Substitutions in a nanobody against an LprI-like domain

How can a nanobody cover a largely greasy helical surface without burying the polar groups scattered across it unpaired? That is the problem posed by this target, a lysozyme inhibitor LprI-like N-terminal domain-containing protein from Sphingobium (the sequence may be one domain of it). All structures and binding effects here come from computation, and none has been measured in a laboratory.

Target: MPVSAYAASCDAPRNGFDNVYCFAKVYMDLDRQLNENYVALMKLLNPAQKQVLRDGQRGWIAARDKQCYRSEGNSNAVNIDCALSTTRGRIQFLSDRLAECRGTGCNLSKLGRVGDS

Starting nanobody: QVQLVESGGGSVQAGGSLRLSCAASGQIGGITYMGWFRQAPGKEREGVAALVPIFRLKYYADSVKGRFTVSLDNAKNTVYLQMNSLKPEDTALYYCAALVSLRSKSSPEPDDFYWGQGTQVTVSA

Folding the sequences together gives this model.
């Protein structure tokens, strides 16, 4: 059961298990990047700004789940492209806010946004 | 740095139930993916169930849908496979595998994916 044999399946996924594993692998990297940007941004904020960002991030998570996640009885489904795209967008949103805080200064009205645009 | 420890395997008559556990220990930031796999003698390894916790996504092989349930106890970093209505064809060596994030930092790499030792499940007619 070597990791290398299973990891090779992501170049040519053969079944639903390969797809789920490959989604999780890609998303783990995106989630890491998201958290890194969030932590870096938090370090530059005062307590009031931290609360604004925290609330915005919680709102974004809820919006992502509403947009990409569907619960049907004991089953559930995730639109993988939706989850990847929305998360990549949020990584960029946080990167832009980080650049602002390091440059011209944190904009409180942008800091709390739930949407990426 | 992460270890997966399996338990719950054993012998049972057809129609019975078993609950497999896979406990993850070490410097774990979280479990991104957990998969249960099985391999019977003379057969290829096959996926049984998978869980992506951040989305509560559960995926099952057609042969076990409705009989097996995967779940996670976040507090214990333990994933379970509840196996009901067991059949002789469920007899196999069962493995857990997990993709975990490390608490102390490193970016995900191929060696962040871990396998358990396997536990035998035997279902007699």
């Amino acid at each position: 059961m070597p990791v290398s044999a299973y990891a090779a399946s992501c170049d040519a996924p053969r079944n639903g298990f390969d797809n789920v594993y490959c989604f999780a692998k890609v998303y783990m990297d995106l989630d890491r990047q998201l958290n890194e940007n969030y932590v870096a941004l938090m370090k530059l904020l005062n307590p009031a700004q931290k609360q604004v960002l925290r609330d915005g991030q919680r709102g974004w998570i809820a919006a992502r789940d509403k947009q990409c996640y569907r619960s049907e009885g004991n089953s559930n489904a995730v639109n993988i492209d939706c989850a990847l795209s929305t998360t990549r967008g949020r990584i960029q949103f946080l990167s832009d806010r980080l650049a602002e805080c390091r440059g011209t200064g944190c904009n409180l009205s942008k800091l709390g946004r739930v949407g990426d645009s | 740095q992460v270890q997966l420890v399996e338990s719950g395997g054993g012998s049972v008559q057809a129609g019975g139930s078993l609950r497999l556990s896979c406990a993850a220990s070490g410097q774990i930031g979280g479990i991104t993916y957990m998969g249960w796999f099985r391999q019977a003698p003379g057969k290829e390894r096959e996926g049984v169930a998978a869980l992506v916790p951040i989305f509560r996504l559960k995926y099952y092989a057609d042969s076990v849908k409705g009989r097996f349930t995967v779940s996670l106890d976040n507090a214990k970093n333990t994933v379970y496979l509840q196996m009901n209505s067991l059949k002789p064809e469920d007899t196999a060596l069962y493995y857990c595998a997990a993709l975990v994030s490390l608490r102390s930092k490193s970016s995900p790499e191929p060696d962040d994916f871990y396998w358990g030792q396997g536990t035998q499940v035997t279902v007699s007619a």

Residues are numbered sequentially along each chain, not by an antibody scheme. Substitutions are always in the nanobody, and target residues are labelled as such. Each round is compared with the template, the best design so far.

1. Q: What does Y33S+F55Y do to the starting nanobody? A: It is predicted to be severely damaging. In the template, Y33 in CDR1 rests on target V20, Y21 and A24, while F55 in CDR2 lies among target F23, Y27, R64, V78 and A83. Serine removes one ring and tyrosine adds a hydroxyl to the other. The variant cannot be placed reliably, so the cause is unresolved.

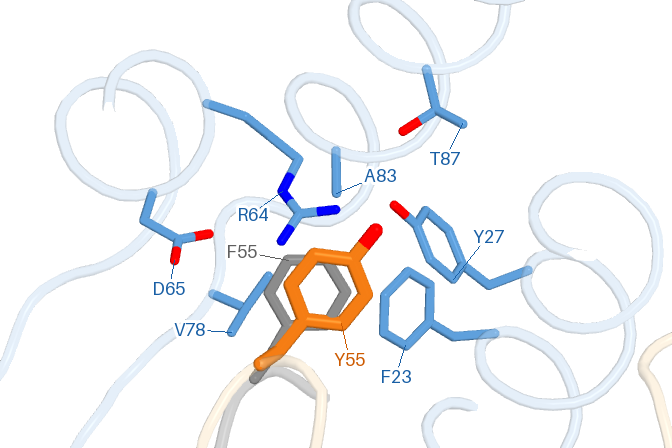
F55Y laid onto the earlier pose near target F23, Y27 and R64, with the old side chain gray, the new one orange and target residues blue. Here and below, any dashes link polar atoms that lie close in one sampled model; the text counts only contacts that most of the models share.

2. Q: How does G30K+I54V, spanning CDR1 and CDR2, compare? A: Predicted affinity is higher, and this becomes the template. G30 has no stable partner, whereas K30 forms a salt bridge with target D31. The smaller V54 keeps isoleucine's contact with target Y27. The charge pair is a plausible source of the gain, though neither substitution is tested alone.

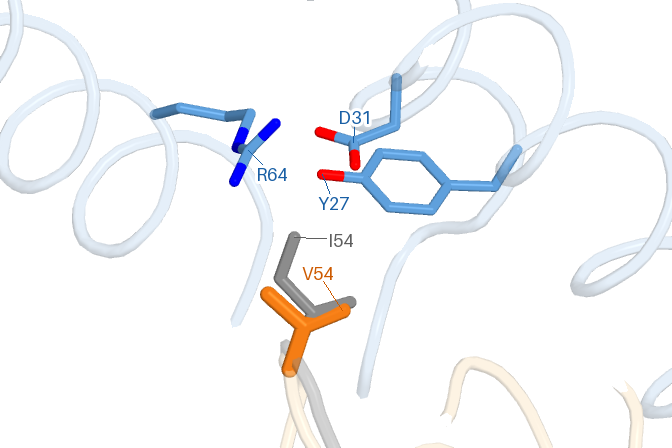
I54V with target Y27, D31 and R64.

3. Q: What follows from Y33S+V54N+F55L+F113H? A: The variant scores far below the template. It shrinks the rings at 33 and 55 to nonaromatic groups, puts an amide where valine meets target Y27, and makes CDR3's F113, beside target A5, Y6 and Y21, more polar. No dependable pose emerges, and the combined loss of nonpolar surface is only a possible explanation.

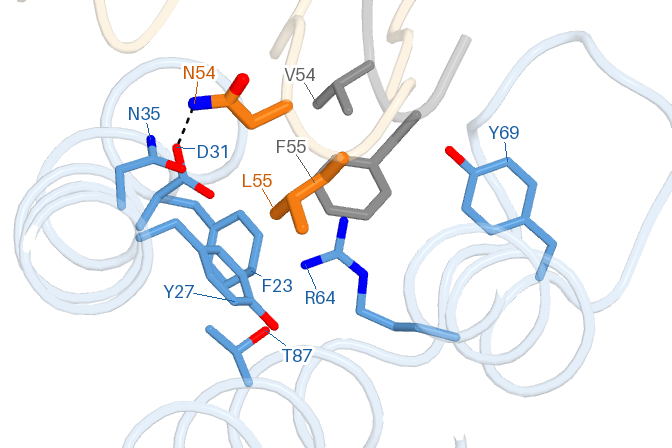
F55L and V54N near target F23, Y27 and R64.

4. Q: And F55G+S107D? A: This pair is expected to hurt greatly, leaving the binding mode uncertain. Glycine removes the side chain next to target F23 and Y27 and frees the backbone, which may unsettle CDR2. S107 in CDR3 has no lasting contact to lose, but its new charge could also matter.

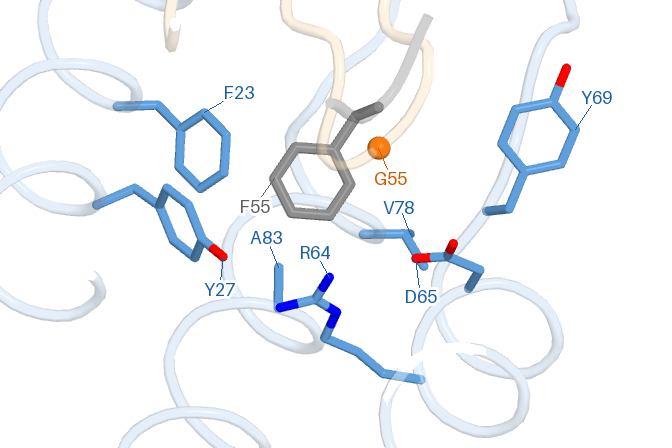
F55G with target F23, Y27, V78 and A83.

5. Q: What happens with tyrosines in CDR1 and CDR3, K30Y+L99Y? A: Predicted affinity is much lower. Y30 offers target D31 a hydrogen bond in place of the salt bridge. Y99 keeps leucine's contacts with target K25 and M28 but trades target A24 for Y21, and nanobody T32 also leaves A24. Lost charge pairing and an awkward fit for the larger ring may both contribute.

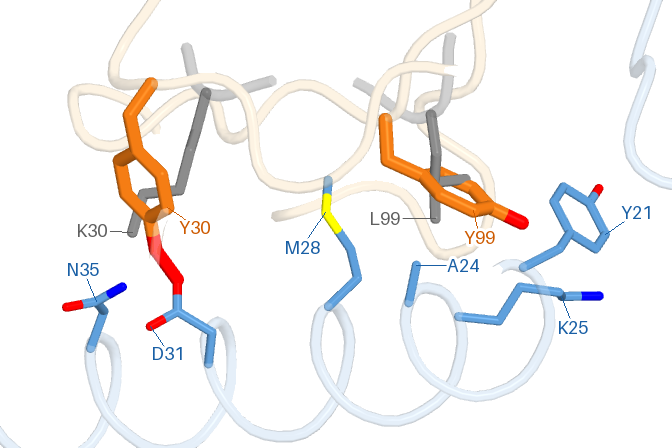
L99Y and K30Y with target Y21, A24, M28 and D31.

6. Q: How does T32V+Y33G+P108K+F113Y fare? A: It is predicted to be highly damaging. V32 keeps target M28 but loses A24, and K108 loses proline's contact with target R32. G33 only grazes target A24, where tyrosine also covers V20 and Y21. Y113 gains a hydrogen bond to the backbone of target Y21, which apparently cannot offset the lost packing.

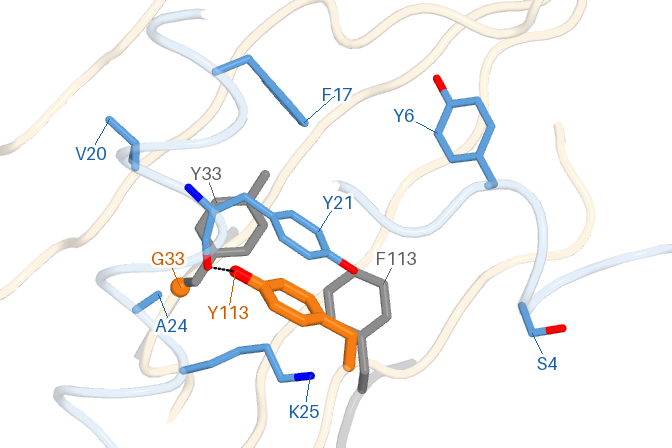
F113Y and Y33G with target V20, Y21, A24 and K25.

7. Q: What is the effect of Y33F+R56G? A: The pair is predicted to be tolerated, with no gain, so the template stays. F33 retains target V20, Y21 and A24 and adds F17, suggesting that the hydroxyl is dispensable. G56 gives up arginine's contact with target Y69 at no evident net cost.

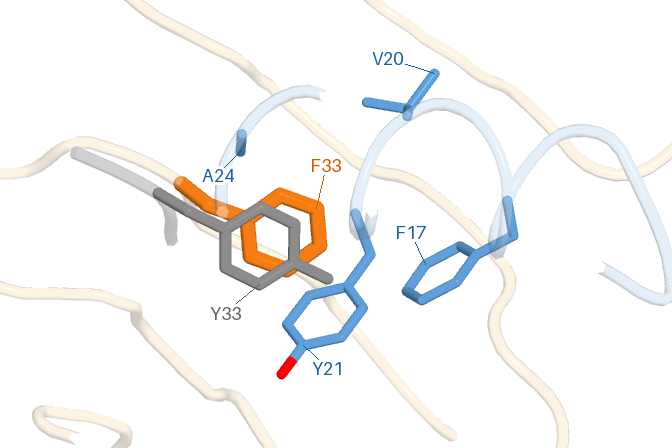
Y33F with target F17, V20, Y21 and A24.

8. Q: Where does T32Y+P108E stand? A: It scores above the template and replaces it. Threonine touches target A24 and M28, while Y32 spreads over target Y27, M28 and D31 and hydrogen-bonds to D31. A ring tipped with a hydroxyl suits this boundary between greasy and acidic surface. E108 loses the contact with target R32 and finds no other, so Y32 is the likelier contributor.

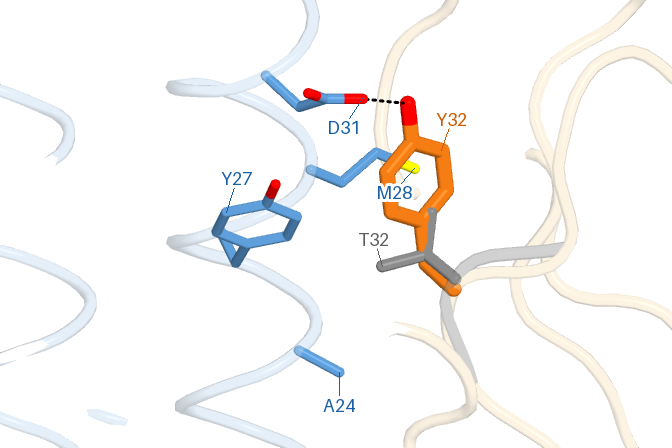
T32Y with target A24, Y27, M28 and D31.

9. Q: What does Y32R+Y33F+F55H+F113Y bring? A: It is expected to hurt badly. The pose moves, R32 retains only target M28, and the salt bridge from K30 to target D31 breaks. H55 hydrogen-bonds to target Y69 and N76 but leaves target R64, V78 and A83. F33 and Y113 stay against target Y21, so the damage probably arises at 32, 55 or both.

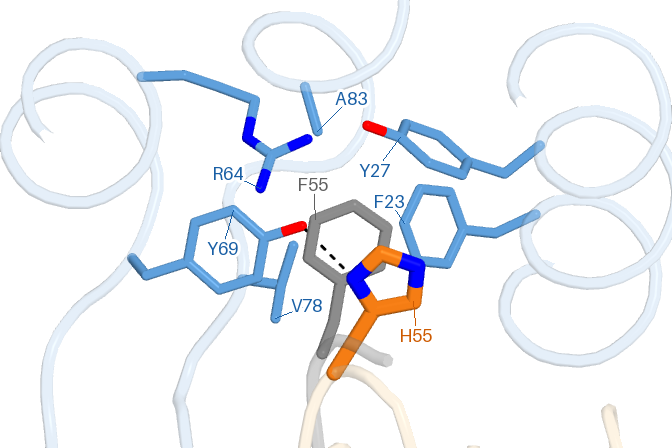
F55H with target F23, Y27, Y69 and V78.

10. Q: How does A50I+S101R, in CDR2 and CDR3, compare? A: Predicted affinity is essentially unchanged, and neither is kept. I50 extends alanine's contact with target F17 to V20. Unlike the unengaged serine, R101 pairs with target D31 and hydrogen-bonds to the backbone of target M28. Nanobody F37 leaves target F17, but the contacts do not clearly explain the flat result.

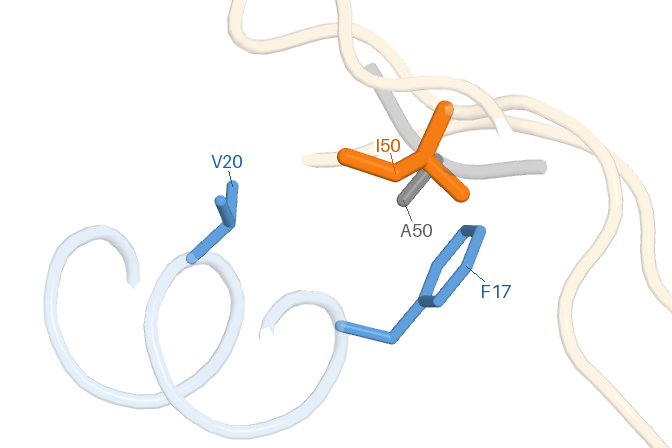
A50I with target F17 and V20.

11. Q: What about two added hydroxyls, F55Y+F113Y? A: The variant scores below the template. Y55 hydrogen-bonds to target R64 but loses contact with target Y27. Y113 keeps target Y21 and adds A7. The hydroxyl at 55 may pull the ring out of its preferred seat, although Y113 could share the cost.

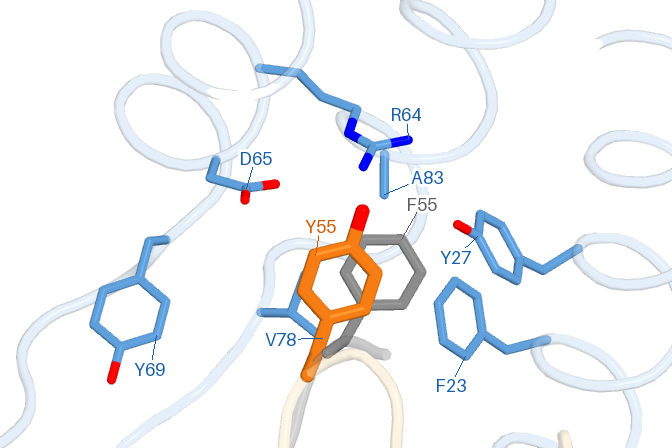
F55Y with target F23, Y27, R64 and V78.

12. Q: What comes of Y59E+S101R? A: It is predicted to be tolerated, and the template is unchanged. E59 in CDR2 touches target G16, F17 and V20 just as tyrosine does, presumably through its methylene groups. R101 again forms a salt bridge with target D31 without a net benefit.

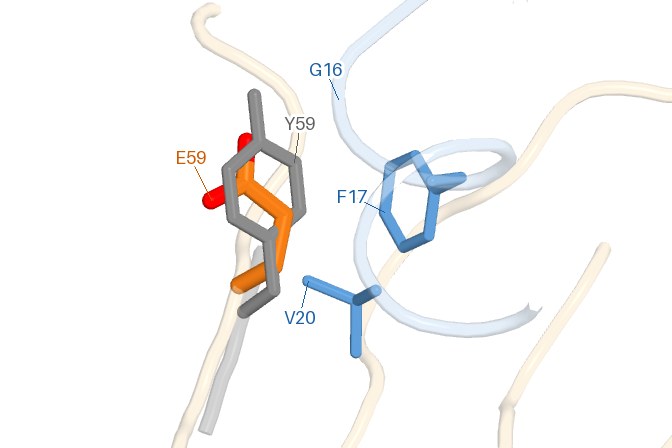
Y59E with target G16, F17 and V20.

13. Q: How does Y32T+F113I perform? A: Predicted affinity is lower. Threonine returns to target A24 and M28, surrendering target Y27 and the hydrogen bond to D31, while I113 still meets target Y21. This mirrors round 8 and strengthens the inference that tyrosine suits position 32.

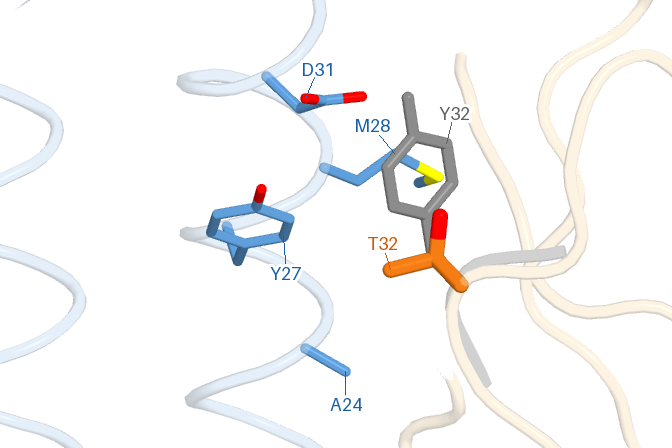
Y32T with target A24, Y27, M28 and D31.

14. Q: What results from Y32P+Y33F+F55E+P110D? A: The set is predicted to be severely damaging, and no trustworthy pose is found. Proline removes the ring and hydroxyl that engage target Y27 and D31, and it restricts the backbone. Glutamate brings charge to the mostly nonpolar patch around target F23. Either could outweigh the conservative Y33F or the change at the unengaged P110.

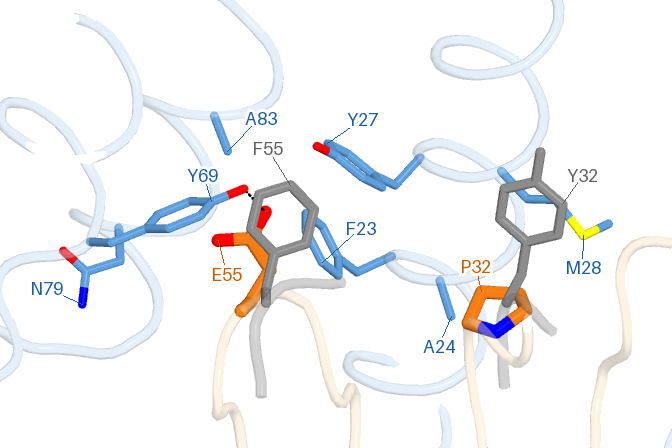
F55E and Y32P with target F23, Y27, M28 and A83.

15. Q: What is the outcome of Y33I+V52L+F55L+S106N? A: It is expected to hurt. The nanobody shifts, L52 loses valine's contact with target F23, and L55 keeps target Y27 and A83 but leaves F23, R64 and V78. I33 still covers target V20, Y21 and A24, and N106 has no stable partner. A new salt bridge from R56 to target D65 apparently fails to compensate for the rearranged CDR2.

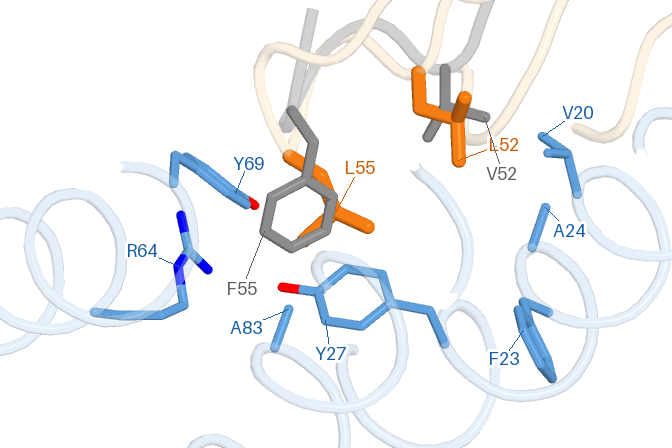
F55L and V52L with target V20, F23, Y27 and A83.

16. Q: How does Y33F+S107G+P110I+F113E compare? A: It scores level with the template and is not adopted. F33 again reaches target F17, while positions 107 and 110 make at most glancing contact before or after. E113 stays against target Y21 and adds a hydrogen bond to it, suggesting that position 113 does not need a ring.

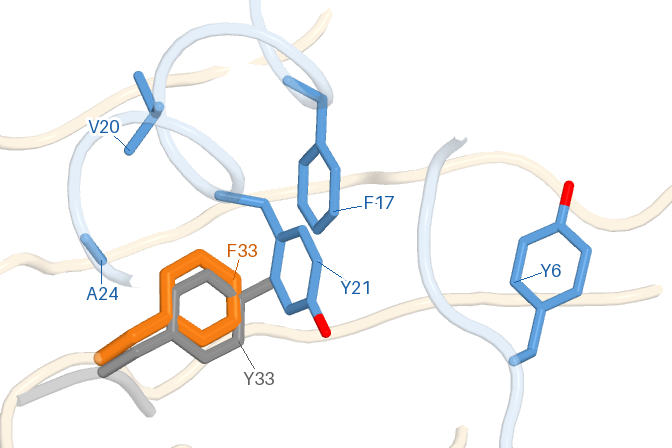
Y33F with target Y6, F17, V20, Y21 and A24.

17. Q: What does A50I+Y59E+S101R+F113E do? A: It is predicted to be advantageous and becomes the template. I50 now spans target F17, V20 and Y21, E59 keeps tyrosine's contacts, and R101 pairs with target D31. E113 hydrogen-bonds to target Y21 and forms a salt bridge with target K25, which is absent in round 16. Each substitution has already appeared in a neutral variant, so the benefit seems to depend on the combination.

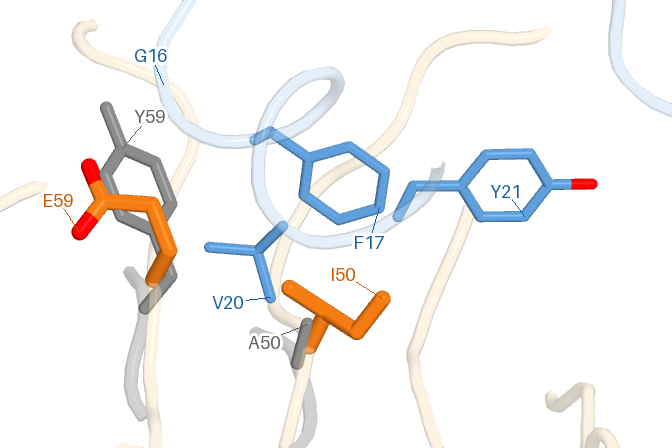
Y59E and A50I with target G16, F17, V20 and Y21.

18. Q: What is the effect of F55T+R56I? A: Predicted affinity is about the same, and the template stays. T55 touches only target Y69, giving up the ring's contacts with target F23, Y27, R64, V78 and A83. I56 loses arginine's slight brush with target Y69. New hydrogen bonds from K58 to target N76 and from R101 to the backbone of target M28 may compensate, but the contacts do not fully explain this tolerance.

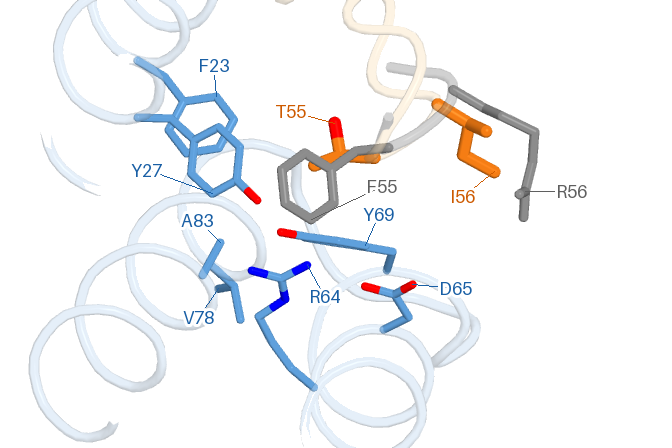
F55T and R56I with target F23, Y27, Y69 and V78.

The best design is that of round 17, which carries G30K+T32Y+A50I+I54V+Y59E+S101R+P108E+F113E. It scores far above the starting nanobody, and its interface is modelled with confidence.

Final nanobody: QVQLVESGGGSVQAGGSLRLSCAASGQIGKIYYMGWFRQAPGKEREGVAILVPVFRLKEYADSVKGRFTVSLDNAKNTVYLQMNSLKPEDTALYYCAALVRLRSKSSEEPDDEYWGQGTQVTVSA

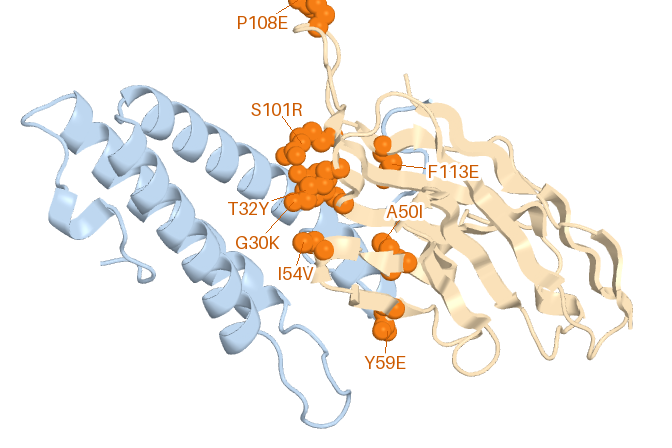
The final complex, with the target pale blue, the nanobody pale orange and side chains that differ from the start as orange spheres.

For this target, the predictions favor a nonpolar core bordered by matched charges. The core has tyrosine or phenylalanine at 33 over target Y21 and A24, isoleucine at 50 against target F17 and V20, valine at 54 beside target Y27, and leucine at 99 against target A24, K25 and M28. Phenylalanine at 55 covers the patch around target F23 most fully, although threonine is tolerated alongside R56I in the final design.

At the border, the predictions favor tyrosine at 32, lysine at 30 and arginine at 101 around target D31, with glutamate at 113 facing target Y21 and K25. The substitutions at 50, 59, 101 and 113 help only as a set among the variants tried. Positions 56 and 108 appear not to need a contact.

The predictions argue against serine or glycine at 33, giving up Y32, pairing tyrosines at 30 and 99, and trading packing at 55 for the hydrogen bonds of tyrosine or histidine. Because every round combines substitutions, these preferences remain inferences.